# Reading a minibinder interface with methyltransferase H

The target is ribosomal RNA large subunit methyltransferase H from Alphaproteobacteria. Its site combines helices and loops, with aromatic and aliphatic side chains among charged ones. A 91-residue minibinder meets it with helices 1 and 2.

Target sequence: MRLHIIAVGKGRTSPEATLTSAWLARLPAGGELSEIDSKLPAGTARCDDEAARILKHVPSDAALVAFDPKGRDCSSEELANLLSLWQDEGRSRACFAIGGADGHGAAVLARADKTLSFGRAIWPHMLFRAMVAEQLYRATAILSGHPYHRPS

Starting binder: SNPERDAFIRNFFEILLSFLNSIYIFFQEEGDDEKARELIFRVVDDLFPQFVSYLGEELAEKLRDVIKENALDEDDKEIANEAFEEAFANR

A model of the two together, with the target as the first chain:
């Protein structure tokens, strides 16, 4: 099953962007990053436009995770279990949506199979992409028994 | 004290220290310690206001200095976690 990060905002060349790409490249089925850029001013209209653009990258048979501060906490083991479940269901891919400064639009939240948080802290945007990519790699390491992840 | 706030602060540092260790592991495999140091230092500096908010300035500075001094140590996660637990107990 392919893993796909869909992030609002255009990234710049940086060490964080290098890490994001490197961890996605280590995923067994390969990884993908798509960037969404709405030119609308801040507010509900921009959130709605970003949500529509995100969903264009999400096939109807894909799993969708929305990252949101109000989402549920999820351990690396729980994320691995979700990936295993979706692979067993025959999902073509799992998509991981990272919203913009105004959060996710309603259409993404309604479509999401899970709404998760990465702790309760607000992380810098480019760092957060790298953290998500690392967690996807860690989850695949758990499923394959790779020593990269040691249980706590 | 507030058990929910304490759990929030512990979760923040658990996630952060695990991620810093992941940066170390990646660049150890690439043979590029300079990039590991640069990124670890950037991450810690960008998040320093949160360290101060959670631990107070004095303890936040001590934790930051321990993390930076040991960023390329193979035991960096363990060293940083011990420093965190000490700071958290004394706040």
């Amino acid at each position: 099953m392919r893993l796909h990060i869909i992030a609002v905002g255009k990234g710049r060349t940086s060490p964080e962007a290098t890490l994001t790409s490197a961890w996605l490249a280590r995923l067994p089925a390969g990884g993908e990053l798509s960037e969404i850029d709405s030119k609308l001013p801040a507010g509900t209209a921009r959130c709605d436009d970003e949500a529509a653009r995100i969903l264009k990258h999400v096939p109807s048979d894909a799993a969708l995770v929305a990252f949101d501060p109000k989402g549920r906490d999820c351990s690396s083991e729980e994320l691995a279990n979700l990936l295993s479940l979706w692979q067993d269901e025959g999902r073509s891919r799992a998509c991981f949506a990272i919203g913009g400064a105004d959060g996710h639009g309603a259409a993404v939240l309604a479509r999401a199979d899970k709404t998760l948080s990465f702790g309760r802290a607000i992380w810098p945007h480019m760092l957060f992409r790298a953290m998500v990519a690392e967690q996807l790699y860690r989850a695949t390491a758990i499923l394959s028994g790779h020593p990269y992840h040691r249980p706590s | 004290s507030n058990p929910e706030r304490d759990a929030f602060i512990r979760n923040f540092f658990e996630i952060l220290l695990s991620f810093l260790n992941s940066i170390y592991i990646f660049f150890q495999e690439e043979g590029d310690d300079e990039k590991a140091r640069e990124l670890i230092f950037r991450v810690v500096d960008d998040l320093f206001p949160q360290f101060v908010s959670y631990l107070g300035e004095e303890l936040a500075e001590k934790l930051r200095d321990v993390i930076k001094e040991n960023a390329l140590d193979e035991d960096d996660k363990e060293i940083a976690n011990e420093a965190f637990e000490e700071a958290f107990a004394n706040r």

Every structure and every effect on binding described here comes from computation, not experiment. Each candidate modifies the current lead, the best design so far.

## 1. I15R

Binder I15, on helix 1, rests against target F118 and W123. Modeling suggests that, upon I15R, the binder gains a great deal of affinity. Arginine keeps that packing, forms a salt bridge with target D73 and hydrogen-bonds to the backbone of target C74. Binder N11 also gains a hydrogen bond to target D73. Arginine's long stem and charged tip probably suit this mixed aromatic and acidic patch. This becomes the current lead.

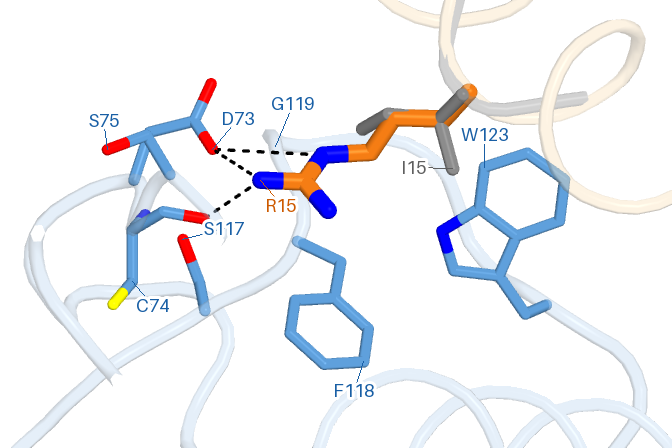
I15R near target D73, C74, F118 and W123, with the old side chain gray, the new one orange and target residues blue. The close-ups each come from a single predicted structure, whose polar contacts are dashed; a bond that most other predictions lack is treated as absent in the text.

## 2. R15W+L16M

Binder R15 pairs with target D73, while binder L16 touches target W123. Following R15W+L16M, the binder is predicted to bind more weakly. Methionine keeps leucine's contact, and tryptophan lies against target F118, W123, M131 and Q135. The extra packing apparently fails to replace arginine's polar bonds, though neither change is isolated.

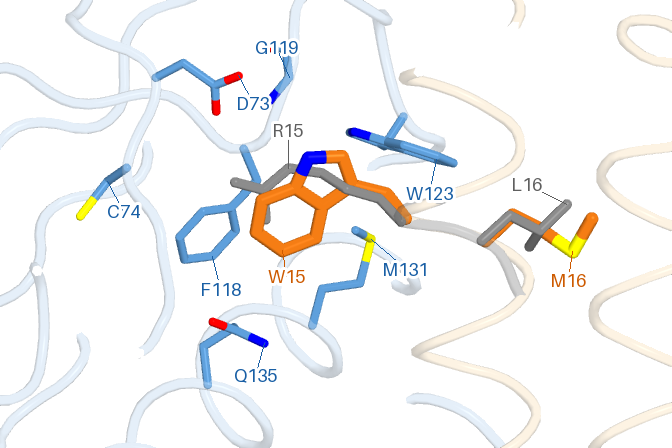
R15W+L16M near target D73, F118, W123, M131 and Q135.

## 3. S22G

On helix 1, binder S22 touches target W23 and hydrogen-bonds to target E134, R138 and Y148. For S22G, we'd expect binding on par with the current lead's. Glycine only grazes these residues. Serine's bonds may bring little net benefit, since polar groups must give up water to form them. The current lead keeps serine.

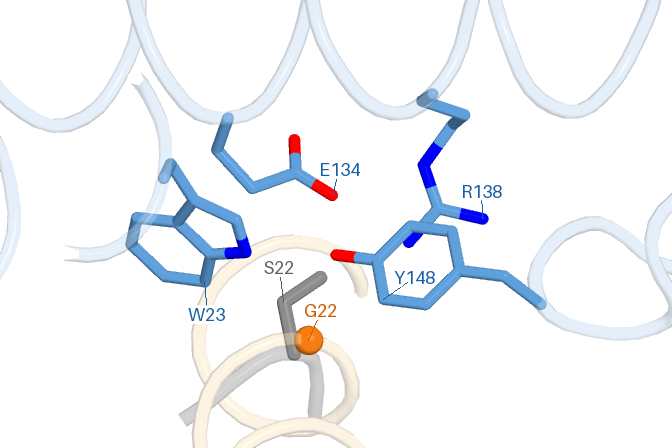
S22G near target W23, E134, R138 and Y148.

## 4. F27Y

Binder F27, further along helix 1, leans on target L19. With F27Y, predicted engagement with the target fades. Tyrosine makes only glancing contact with target T18, L19 and A22, so its hydroxyl may fit this largely nonpolar spot poorly.

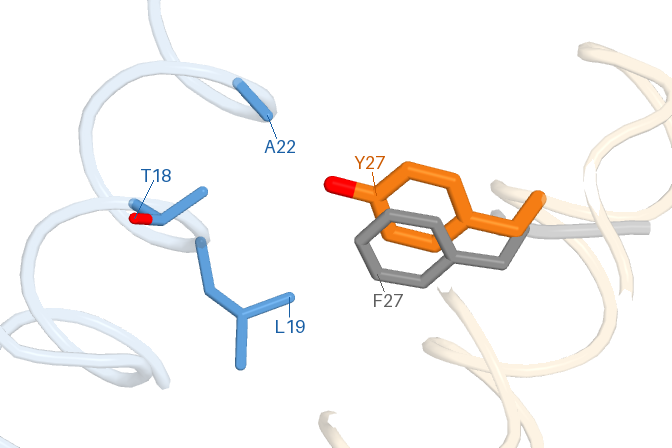
F27Y beside target T18, L19 and A22.

## 5. R15V+F26I

Binder R15 bonds to target D73 and C74, and binder F26, also on helix 1, covers target A22, W23 and R26. The computed affinity of R15V+F26I comes out behind the current lead's. Valine reaches only target W123, and isoleucine loses target A22. Lost polar bonds, reduced packing or both could be responsible.

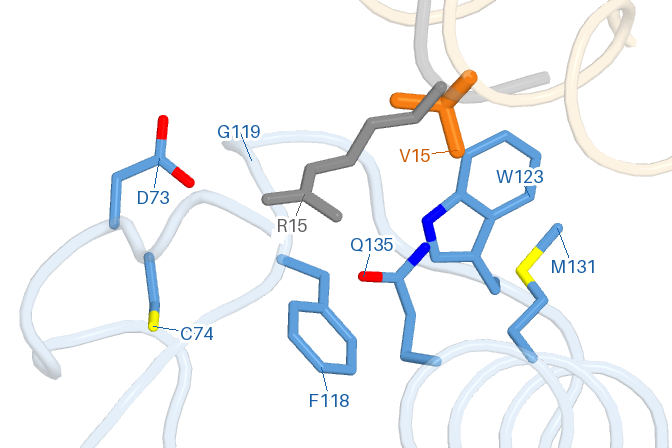
R15V near target D73, C74, F118 and W123.

## 6. R15F

Besides its polar bonds, binder R15 has packing contacts with target F118 and W123. In the modeled complex, R15F is a strongly affinity-reducing change. Phenylalanine touches target F118, G119 and W123, but the links to target D73 and C74 vanish, including the one from binder N11. This single change suggests that aromatic packing is a poor substitute for that network.

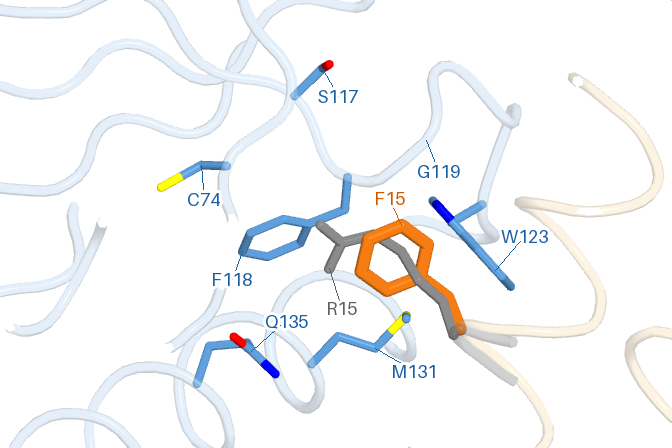
R15F near target C74, F118, G119 and W123.

## 7. N11L+R15I

Binder N11 and R15, a helical turn apart, both engage target D73. Modeling suggests that N11L+R15I costs the binder affinity. Leucine finds no lasting partner, and isoleucine touches only target W123. Abandoning the aspartate is a plausible cause, but the changes cannot be separated. The current lead still carries I15R alone.

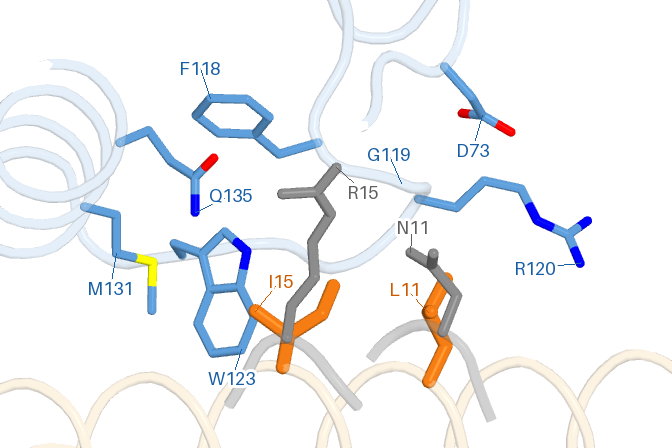
N11L+R15I near target D73, F118 and W123.

## 8. R42H+D46L

On helix 2, binder R42 touches target P15 and forms a salt bridge with target E16, while binder D46 sits near that same negative charge. Following R42H+D46L, the binder is predicted to bind more strongly. Histidine keeps the proline contact and hydrogen-bonds to target E16, and leucine settles against target P124 and L127. Trading charge repulsion for nonpolar packing probably helps, although the credit belongs to the pair. Both changes join the current lead.

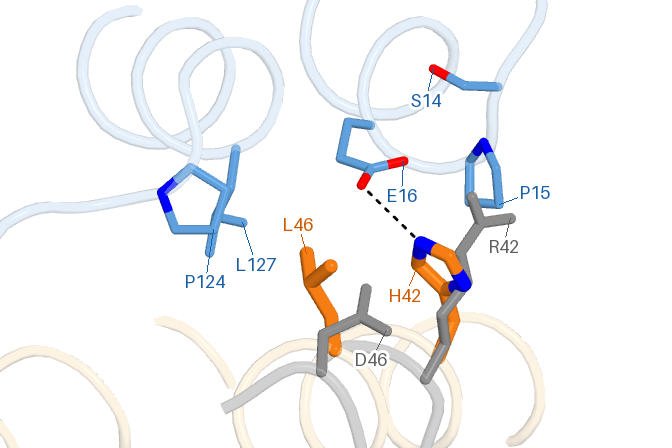
R42H+D46L near target P15, E16, P124 and L127.

## 9. E4V+L39V

Binder E4, early in helix 1, has no stable target contact, while binder L39, on helix 2, touches target P15 and L19. For E4V+L39V, we'd expect binding to match the current lead's. Binder V4 remains unengaged, and binder V39 keeps only target P15, suggesting some tolerance for a shorter side chain. Neither change is kept.

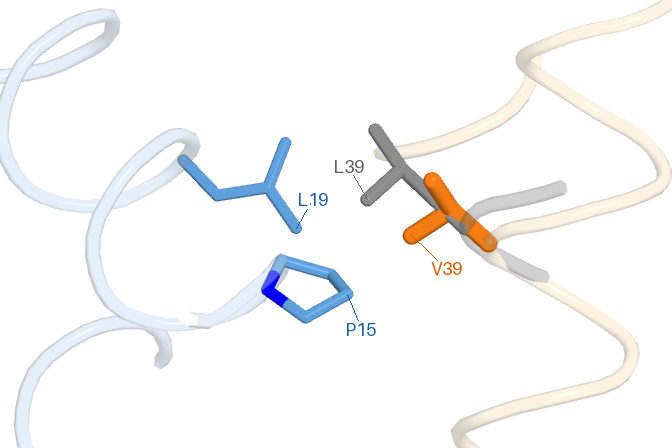
L39V beside target P15 and L19.

## 10. F12N+L47A

Binder F12 on helix 1 and L47 on helix 2 both meet target W123, and the leucine also contacts target P124 and L127. With F12N+L47A, predicted engagement fades sharply. Asparagine touches target I122 instead, alanine scarcely reaches target L127, and binder R15 also loses target W123. Uncovering this tryptophan may explain the drop, with each change's share unknown.

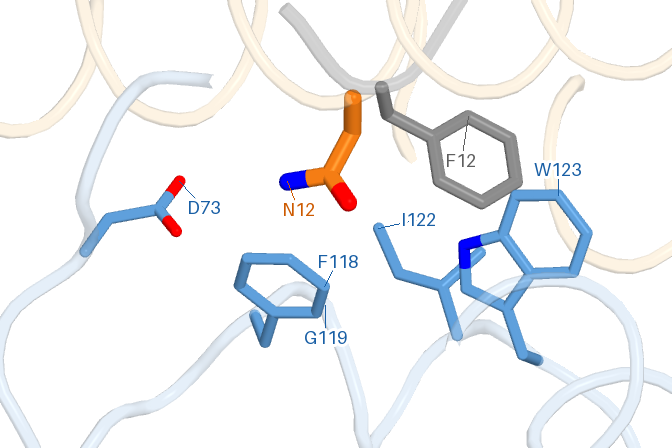
F12N near target I122 and W123, with the old binder laid onto the new pose.

## 11. R15I+F26L

Binder R15 holds target D73 and C74, while binder F26 lies across target A22, W23 and R26. The computed affinity of R15I+F26L comes out even with the current lead's. Isoleucine retains only target W123, and leucine retains target W23 and R26. The contacts do not explain why losing arginine is tolerated here; its value may depend on the surrounding sequence. The current lead stays.

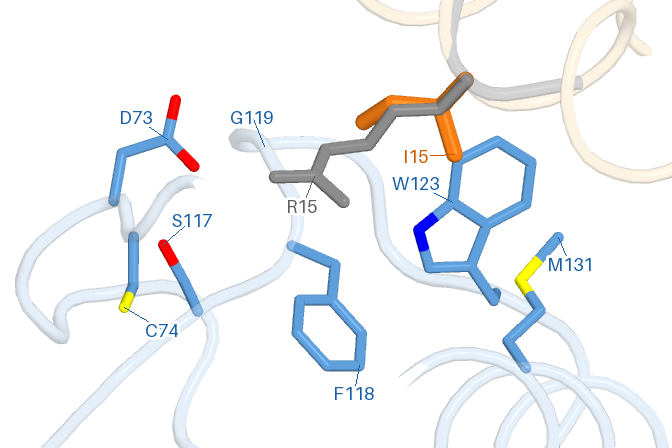
R15I near target D73, C74, F118 and W123.

## 12. S22G+Y24R+L59N

Binder S22 hydrogen-bonds to target E134, R138 and Y148, whereas binder Y24 (helix 1) and L59 (helix 3) make no persistent target contact. In the modeled complex, S22G+Y24R+L59N enhances affinity. None of the new residues makes substantial contact, but binder S18 gains a backbone hydrogen bond with target R138, binder I23 meets target W23, and binder F26 reaches target Y137. Helix 1 may sit more snugly. S22G alone is neutral in an earlier background, so no single change can take the credit. All three enter the current lead.

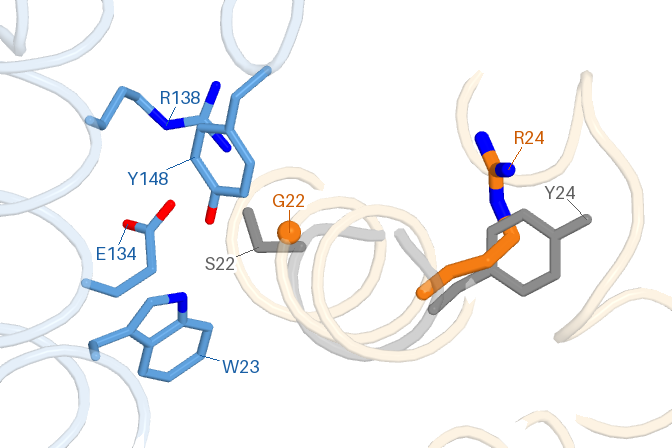
S22G+Y24R with target W23, E134, R138 and Y148.

## 13. L47S

Binder L47 nestles against target W123, P124 and L127. Modeling suggests that, upon L47S, the binder retains its affinity. Serine hardly touches the target, but new contacts may compensate: binder L16 meets target W123, and binder Q50 hydrogen-bonds to the backbone of target I122. This hints that F12N matters more in candidate 10, although both the background and the replacement at position 47 differ. The current lead keeps leucine.

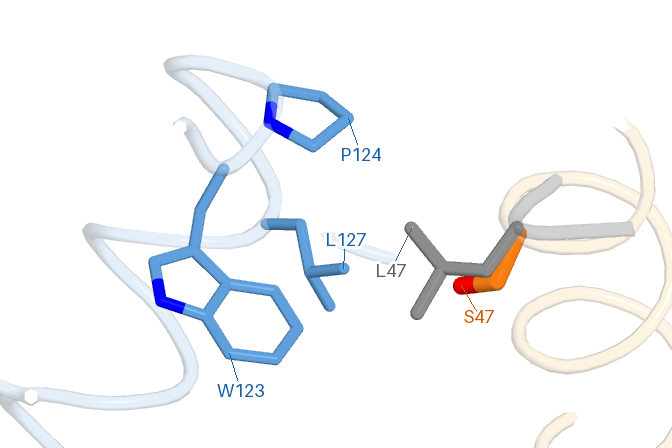
L47S near target W123, P124 and L127.

## 14. F8D+S18R+F26L

Along helix 1, binder F8 touches target R120 and A121, binder S18 bonds with target R138, and binder F26 contacts target A22, W23, R26 and Y137. Following F8D+S18R+F26L, predicted binding is about as strong as before. Aspartate forms a salt bridge with target R120, arginine presses against the like-charged target R138, and leucine loses target Y137. Gains and losses may cancel, and the changes are not kept.

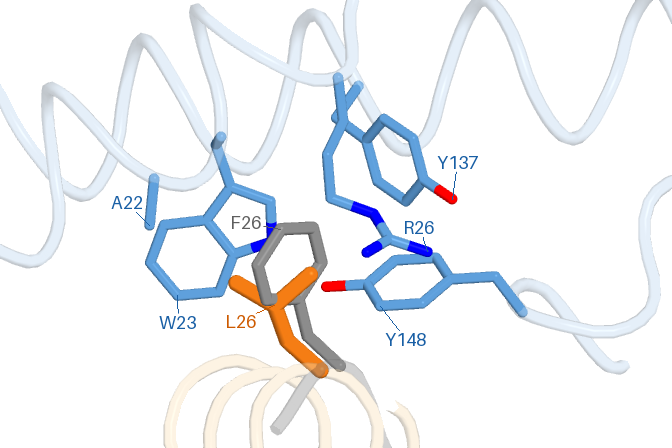
F26L near target A22, W23, R26 and Y137.

## 15. G22W

Binder G22 just brushes target W23, E134, R138 and Y148. For G22W, we'd expect weaker binding than the current lead's. Tryptophan contacts target E134, R138, Y148, H149 and R150, but binder S18 loses its backbone hydrogen bond with target R138. Despite touching more residues, the bulky ring may hinder the helix's close approach.

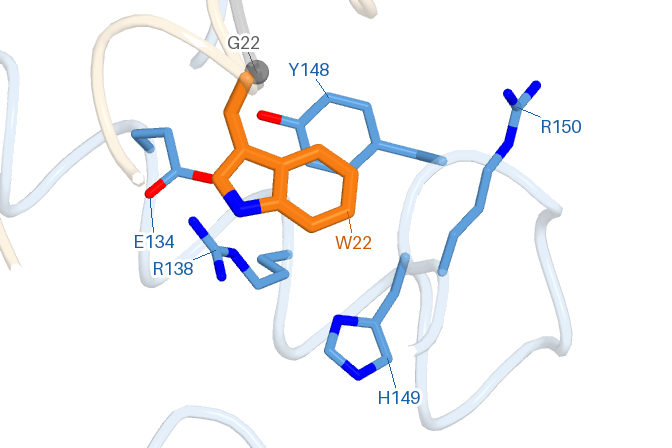
G22W near target E134, R138, Y148, H149 and R150.

## What this target wants

The best design overall is candidate 12, carrying I15R+S22G+Y24R+R42H+D46L+L59N. Its interface is modeled with confidence, and its predicted binding is far better than the starting binder's.

Final binder: SNPERDAFIRNFFERLLSFLNGIRIFFQEEGDDEKARELIFHVVDLLFPQFVSYLGEENAEKLRDVIKENALDEDDKEIANEAFEEAFANR

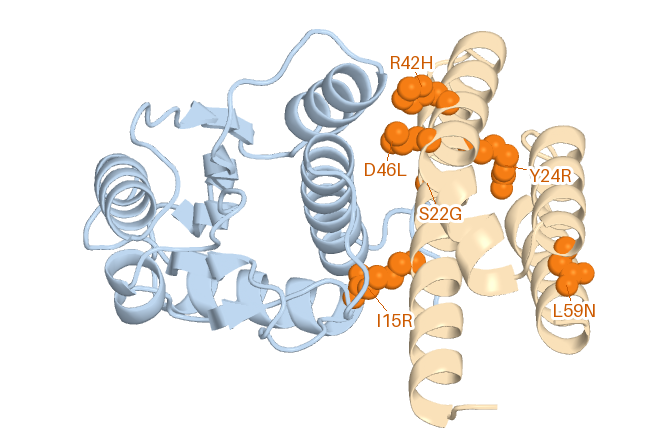
The final complex, with the target pale blue, the binder pale orange and side chains that differ from the start as orange spheres.

The predictions favor a nonpolar face with well-placed polar partners. On helix 1, they favor arginine at binder position 15, which joins binder N11 at target D73 while packing against target F118 and W123. Candidates with hydrophobic residues there usually fare worse, with R15I+F26L the exception. Phenylalanine appears to suit binder position 12, against target W123, and position 27, against target L19. Binder F19 packs broadly but is never varied. Binder position 26 takes phenylalanine or, in the combinations tried, leucine, and position 22 does best with a small residue.

On helix 2, the predictions favor binder H42 and L46 together, facing target E16 and the patch at target P124 and L127. Binder positions 39 and 47 appear more forgiving.

They argue against tryptophan at binder position 22, tyrosine at 27, stripping the nonpolar bulk from 12 and 47 together and, probably, placing a negative charge beside target E16.